Reshaping a nanobody against a plant 14-3-3 protein

A tyrosine on a helix is the landmark of this site, with hydrophobic side chains and an arginine nearby. The target is a 14-3-3 domain-containing protein from malvids, and the binder is a nanobody of 116 residues.

Target sequence: MDIANAELAPTHPIRLGLALNFSVFYYEILNSPDRACSLAKQAFDDAIAELDTLGEESYKDSTLIMQLLRDNLTLWTSDMQDDAADEEIKEESAPKPAEEQQ

Starting nanobody: QVQLVESGGGLVRTGGSLRLSCAASGSSSSYGITKWYRQAPGLQREWIATILNPDLIVYASSVEGRFTGSRENEETVYLYLNNLEPEDTAVYYCEVIIPGEGRSYWGQGTQVTVSS

Predicted structure:
Amino acid sequence: MDIANAELAPTHPIRLGLALNFSVFYYEILNSPDRACSLAKQAFDDAIAELDTLGEESYKDSTLIMQLLRDNLTLWTSDMQDDAADEEIKEESAPKPAEEQQ
Amino acid sequence: QVQLVESGGGLVRTGGSLRLSCAASGSSSSYGITKWYRQAPGLQREWIATILNPDLIVYASSVEGRFTGSRENEETVYLYLNNLEPEDTAVYYCEVIIPGEGRSYWGQGTQVTVSS
Repeated sequence: MDIANAELAPTHPIRLGLALNFSVFYYEILNSPDRACSLAKQAFDDAIAELDTLGEESYKDSTLIMQLLRDNLTLWTSDMQDDAADEEIKEESAPKPAEEQQ
Repeated sequence: QVQLVESGGGLVRTGGSLRLSCAASGSSSSYGITKWYRQAPGLQREWIATILNPDLIVYASSVEGRFTGSRENEETVYLYLNNLEPEDTAVYYCEVIIPGEGRSYWGQGTQVTVSS
């Protein structure tokens, strides 16, 4: 993990893929959604900051993995329902189903 | 060689909407990454959105929920500006980054003016 971060750009598909795999492991296996979201968000944000390092031959893989990271973040933060920025529904003690399903 | 043309700016009242477009032309058929910026008079250029692909668009918090990006095709990207406020008055620019080139391309900008 630390070696991949030191050797590879944030946009590299191997680095992004490891971050994706570890974030899923935290979420699904360790039942640690906060850590899963933090790791996925950090990997996504680091890649966003260095998009000009995307290589011609790897950019499709890299952007696909970035999309997966963002999709997981969206799903995971919606599942936690404690995202205060989404706000009005949680105050009423009932999550709003279908607010943005698919 | 890539040439960019922004369009769609204009004068609109508070609460109004506009659709900006960034059209790229050139012999490259590669899908470019498009960023949107704006610059109000006397202020620094502000990043507002990045469109990496049709399903992955990132917004600055100042515009999230009001502005929506979309990709029409390989050459054209739109930015929908909704619920405009006078503070949104600026020249809006697109920047296209072609992966592997290590440089980006800019348009000349399109003026958006929001009146009270």

Every structure and outcome here was computed by a predictive model, not measured. Numbering runs sequentially along each chain, without an antibody scheme.

At the start, binder Ile33 in CDR1 lay against target Leu51. In CDR2, Leu52 met target Leu51 and Met66, Leu56 and Val58 both touched target Phe44, and Asp55 made a backbone hydrogen bond to target Arg70. In CDR3, Pro99 rested on the landmark, Tyr59, and Gly100 bonded backbone to backbone with target Leu54. Each round made swaps in the working design, the best so far.

Round 1 tried P99M, which was predicted to be a weaker binder than the working design. Proline had rested on target Tyr59, whereas the methionine variant had no reliable pose. A flexible chain may be a poor substitute for a ring that stiffens the loop.

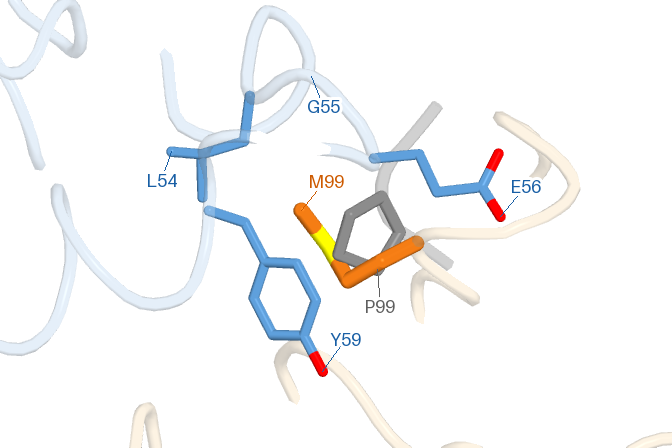
P99M laid onto the earlier pose near target Leu54, Gly55, Glu56 and Tyr59, with the old side chain gray, the new one orange and target residues blue. In every panel, a dashed line is a polar contact in that particular model; the text follows the consensus of the predictions, so the two can differ.

Round 2 altered the binder by I57T+G102S, and its modelled grip loosened. Ile57 in CDR2 had only grazed target Arg70, and Gly102 in CDR3 had no lasting contact. The variant could not be placed confidently, and such sparse contacts do not explain why.

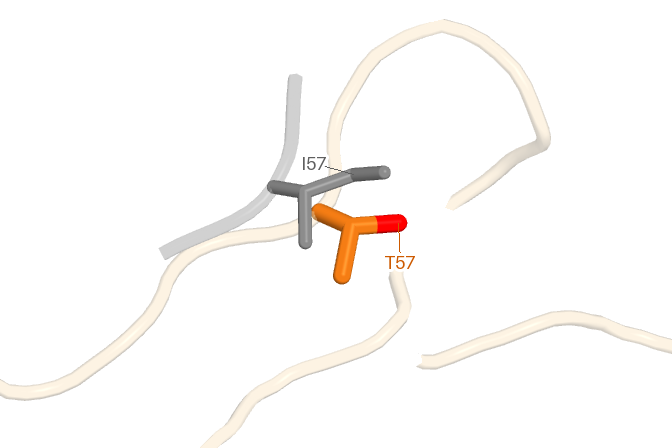
I57T, with no target residue close enough to draw.

The P54E variant of round 3 was predicted to bind about equally well. Neither proline nor glutamate at this CDR2 position engaged the target steadily, which may be why the added charge was tolerated. The working design stayed unchanged.

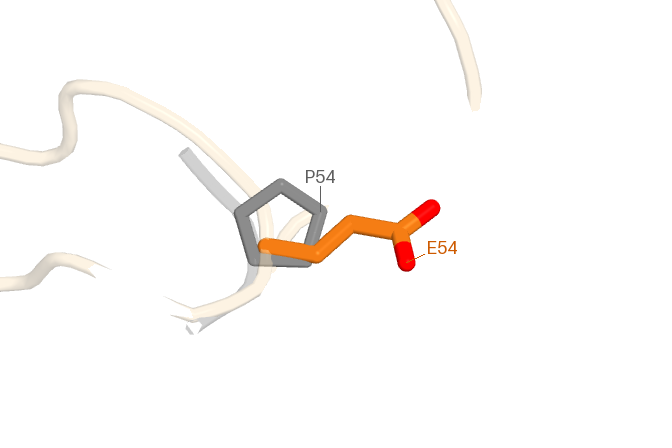
P54E, with no target residue within drawing range.

In round 4, Y31F+L56S was computed to be detrimental. Tyr31 in CDR1 had brushed target Tyr59, while Leu56 had nestled among target Phe44, Met66, Gln67 and Arg70. No dependable pose emerged. Small, polar serine would cover that patch poorly, though the loss of the tyrosine hydroxyl was not tested separately.

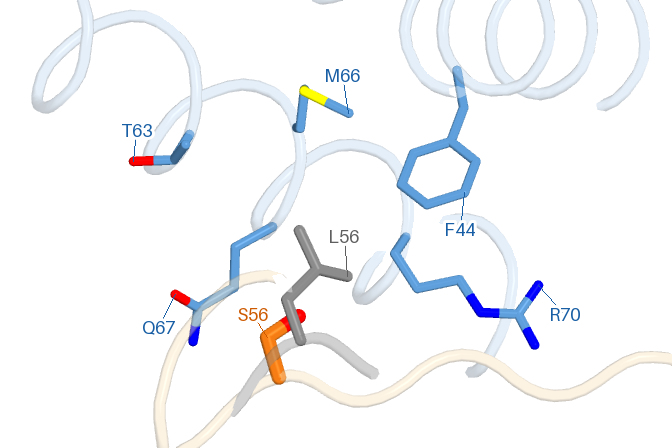
L56S beside target Phe44, Thr63, Met66, Gln67 and Arg70.

With I33Y+L52V+I57Y in round 5, predicted binding worsened. Binder Ile33 and Leu52 had shared target Leu51, and Ile57 had skimmed Arg70; afterwards the placement was uncertain. Enlarging one partner of Leu51 while shortening the other may have spoiled the fit, but no single swap can be blamed.

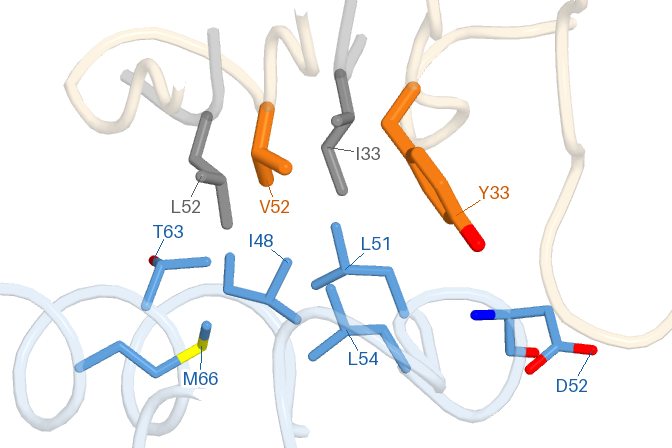
L52V and I33Y near target Ile48, Leu51, Asp52, Leu54, Thr63 and Met66.

Round 6 introduced I57V, giving a comparable binder in the model. Valine kept isoleucine's faint contact with target Arg70. It is likewise branched and hydrophobic, so the missing carbon apparently mattered little. The swap was not kept.

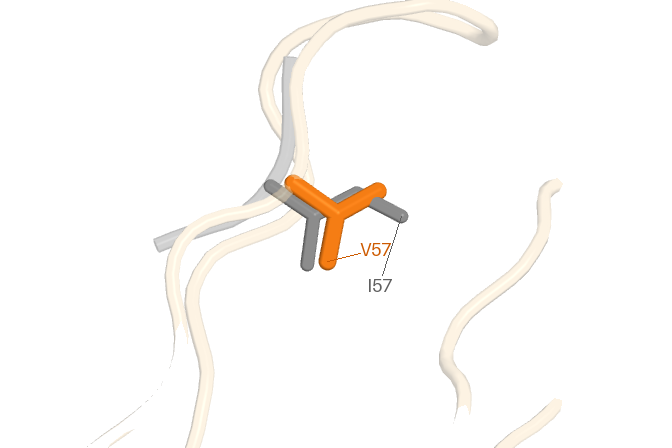
I57V, with no target residue near enough to show.

The Y31L+N53V+P99R variant of round 7 was predicted to be weaker than the working design. Binder Tyr31 and Pro99 had touched target Tyr59, and Asn53 in CDR2 had lightly met Thr63 and Gln67. The model found no convincing pose. Losing proline again is a plausible cause, though either companion swap could have contributed.

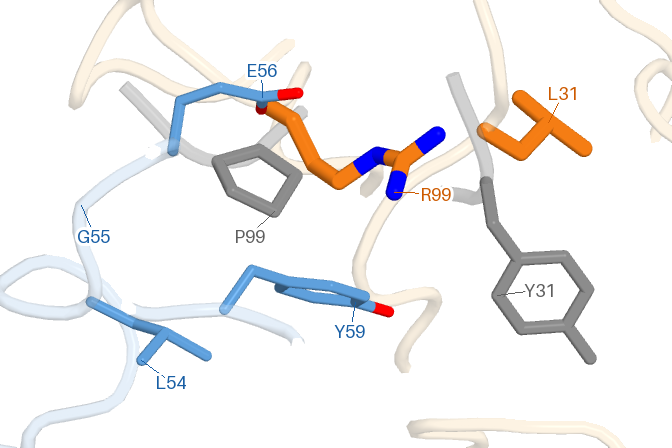
P99R and Y31L near target Leu54, Gly55, Glu56 and Tyr59.

Round 8 made V58F, and the computed grip loosened. Valine had sat against target Phe44, but the phenylalanine variant had no trustworthy placement. Aromatic rings can pack well together, yet this spot probably lacked room for another.

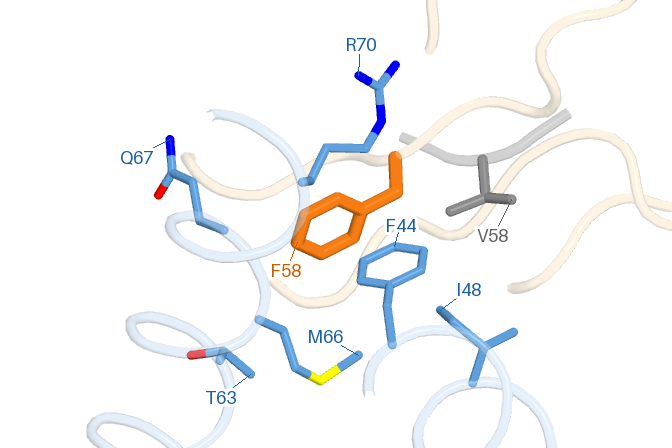
V58F among target Phe44, Ile48, Thr63, Met66, Gln67 and Arg70.

In round 9, D55H+L56D+P99F was predicted to bind worse. The swaps struck the residue bonded to target Arg70, the leucine on Phe44 and Met66, and the proline on Tyr59, leaving the pose unresolved. Burying aspartate against hydrophobic groups is generally costly, but its share here is unknown.

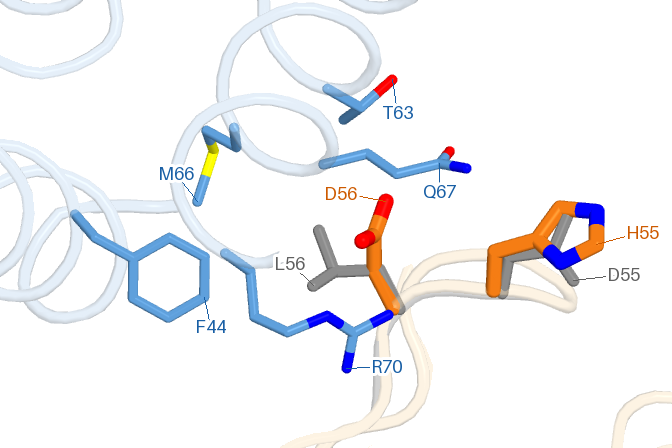
L56D and D55H laid onto the earlier pose beside target Phe44, Thr63, Met66, Gln67 and Arg70.

In round 10, S30K+G32R+P54E was predicted to be highly beneficial. None of these positions had held a steady contact, and afterwards only Arg32 grazed the target, at Tyr59. Elsewhere, binder Tyr31 now lay against target Glu56 and Lys60, and Ile97 against Leu51. P54E alone had been neutral, which points toward the CDR1 swaps without isolating either. Replacing flexible glycine may have steadied that loop, and positive charge may suit this acidic target. The variant became the working design.

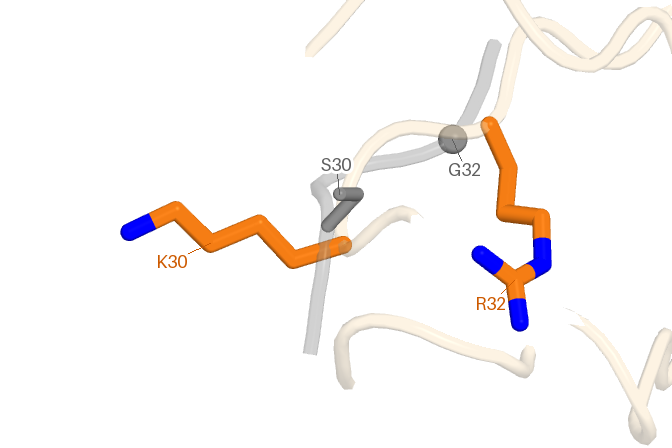
G32R and S30K, with no target residue close enough to draw.

With P99N in round 11, predicted binding worsened sharply. The proline had been resting on target Tyr59, and with asparagine no pose could be trusted. Since both a polar and a hydrophobic replacement had now fared poorly alone, proline's shape and rigidity seemed to be what counted.

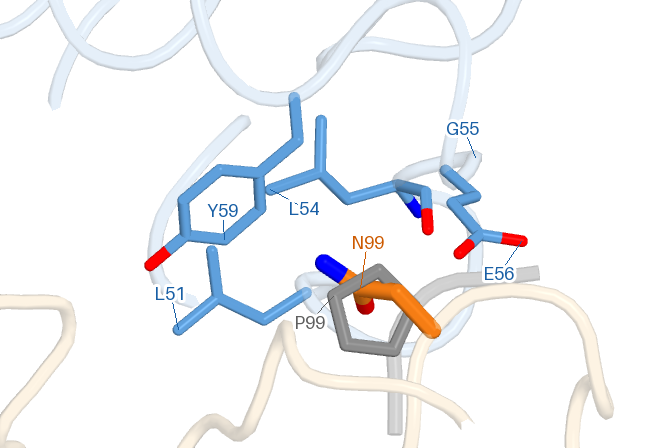
P99N near target Leu51, Leu54, Gly55, Glu56 and Tyr59.

Round 12 brought N53T+G102Q, a stronger binder in the model. Asn53 had only skimmed target Tyr59 and Thr63, whereas threonine settled against Thr63, as did binder Leu52. Position 102 brushed target Asp52 both before and after. Threonine's methyl group may have made the snugger fit, though the swaps were not separated. Both were carried forward.

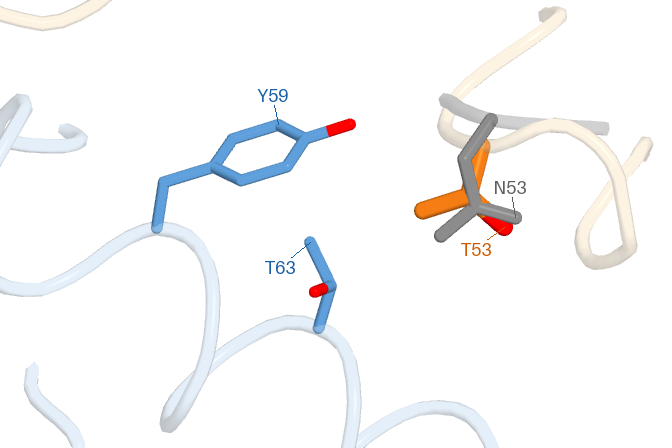
N53T beside target Tyr59 and Thr63.

The I97S variant of round 13 was predicted to be stronger than the working design, and replaced it. This CDR3 isoleucine had pressed on target Leu51 and Asp52, while serine made no steady contact. Binder Arg32 and Asp55 gained backbone hydrogen bonds to target Tyr59 and Arg70 respectively, and Leu56 reached Thr63. Binder Tyr31 lost target Lys60, and Leu52 lost Thr63 and Met66. Removing bulk may have let the loops settle better, showing that a contact is not always worth keeping.

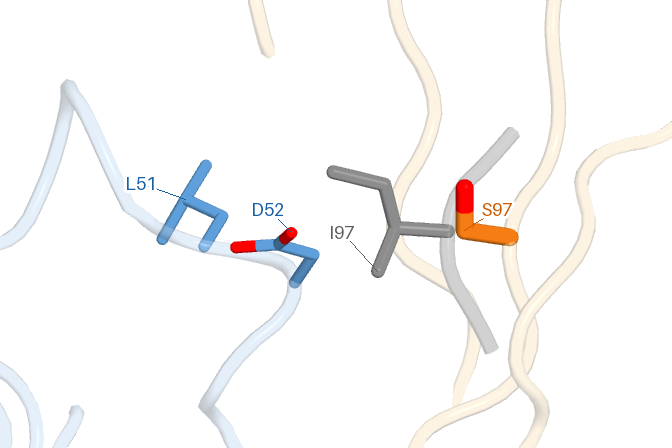
I97S near target Leu51 and Asp52.

Round 14 altered the binder by S29I+D55Q+V58Q, and its modelled grip loosened greatly. Position 29 in CDR1 lost a slight contact with target Glu56. Gln55 kept the bond to Arg70 and added packing on Gln67, and Gln58 still met Phe44. Binder Tyr31 gained target Lys60 and Thr53 gained Tyr59, but Arg32 and Ile33 lost their hold on Tyr59, and Pro99 left Glu56. A disturbed CDR1 or a polar amide against Phe44 could account for the decline.

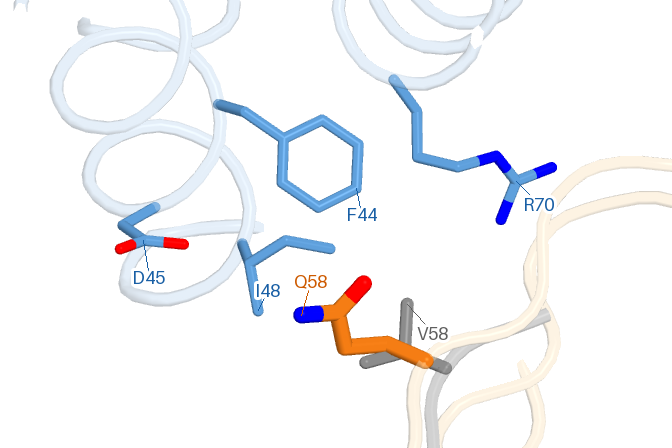
V58Q near target Phe44, Asp45, Ile48 and Arg70.

In round 15, Y31N+L52I was predicted to bind worse, and the pose shifted. Tyr31 had spanned target Glu56 and Tyr59, but the smaller asparagine reached only Tyr59. Ile52 retained leucine's packing on Leu51 and backbone bond to Tyr59. Binder Gly100 regained its bond to target Leu54, while Arg32 and Ile33 let go of Tyr59 and Leu56 left Thr63. Either the lost ring or the altered branching could have moved the binder.

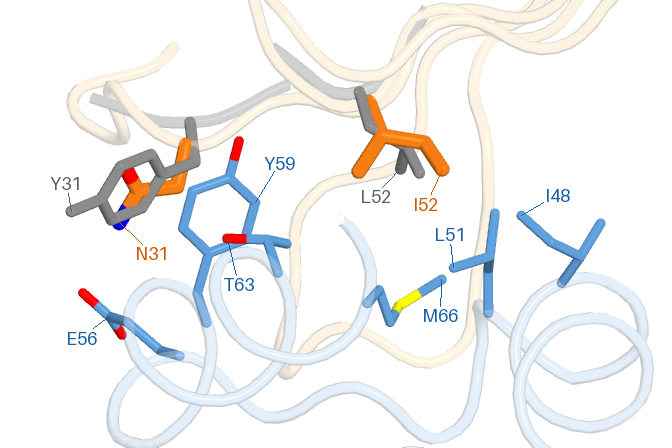
L52I and Y31N, with the old binder laid onto the new pose, near target Ile48, Leu51, Glu56, Tyr59, Thr63 and Met66.

In round 16, I57T alone was computed to be detrimental. The position's backbone bond to target Arg70 survived, and binder Tyr31 and Val58 even gained contacts with target Lys60 and Ile48. The contacts do not explain the result. Since similarly shaped valine had been tolerated earlier, threonine's polarity may be at fault.

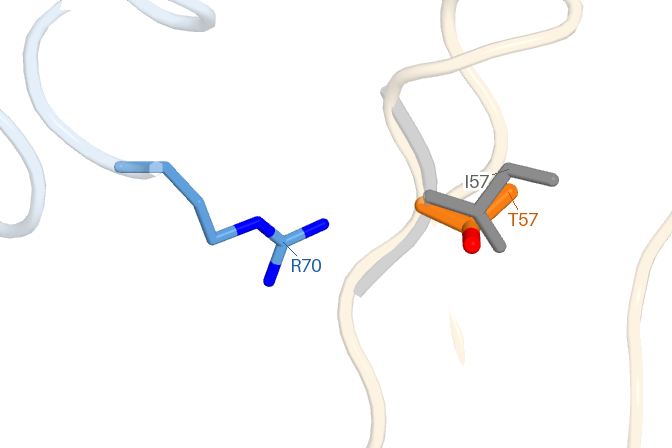
I57T beside target Arg70.

With D55K in round 17, predicted binding held steady. Lysine kept the hydrogen bond to target Arg70 and also leaned on Gln67. Because the bond ran through the backbone, it could plausibly survive a reversal of side-chain charge. The swap was not adopted.

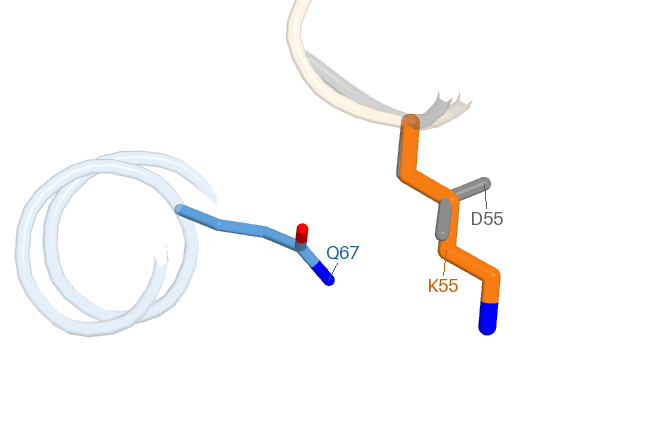
D55K beside target Gln67.

The best design overall came from round 13 and carried S30K+G32R+N53T+P54E+I97S+G102Q. It was predicted to bind far better than the starting nanobody, with a confidently modelled interface.

Final nanobody: QVQLVESGGGLVRTGGSLRLSCAASGSSSKYRITKWYRQAPGLQREWIATILTEDLIVYASSVEGRFTGSRENEETVYLYLNNLEPEDTAVYYCEVSIPGEQRSYWGQGTQVTVSS

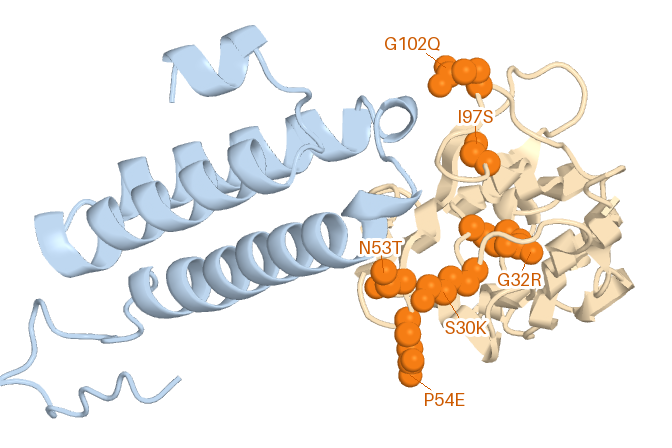
The final complex, with the target pale blue, the binder pale orange and the side chains that differ from the start as orange spheres.

The predictions favor a binder that surrounds target Tyr59, with Tyr31, Ile33 and a rigid Pro99 packed against it and backbone hydrogen bonds involving Arg32 and Leu52. They favor medium-sized aliphatic side chains on the hydrophobic surface: Ile33 and Leu52 on target Leu51, Leu56 on Phe44 and Met66, and a compact Val58 on Phe44. Threonine at binder position 53 appears to suit target Thr63, and small serine is preferred to isoleucine at 97. Positive residues at 30 and 32 accompanied the large gain, though their separate roles remain unknown.

Target Arg70 is held through backbone bonds at binder positions 55 and 57. The former accepted either charge, while the latter did better with a hydrophobic side chain. The clearest things to avoid, by these predictions, are replacing Pro99, an aromatic ring at 58 and threonine at 57. Polar residues at 56 or 58 and changes to Tyr31 also appeared only in variants predicted to be weaker, although always alongside other swaps.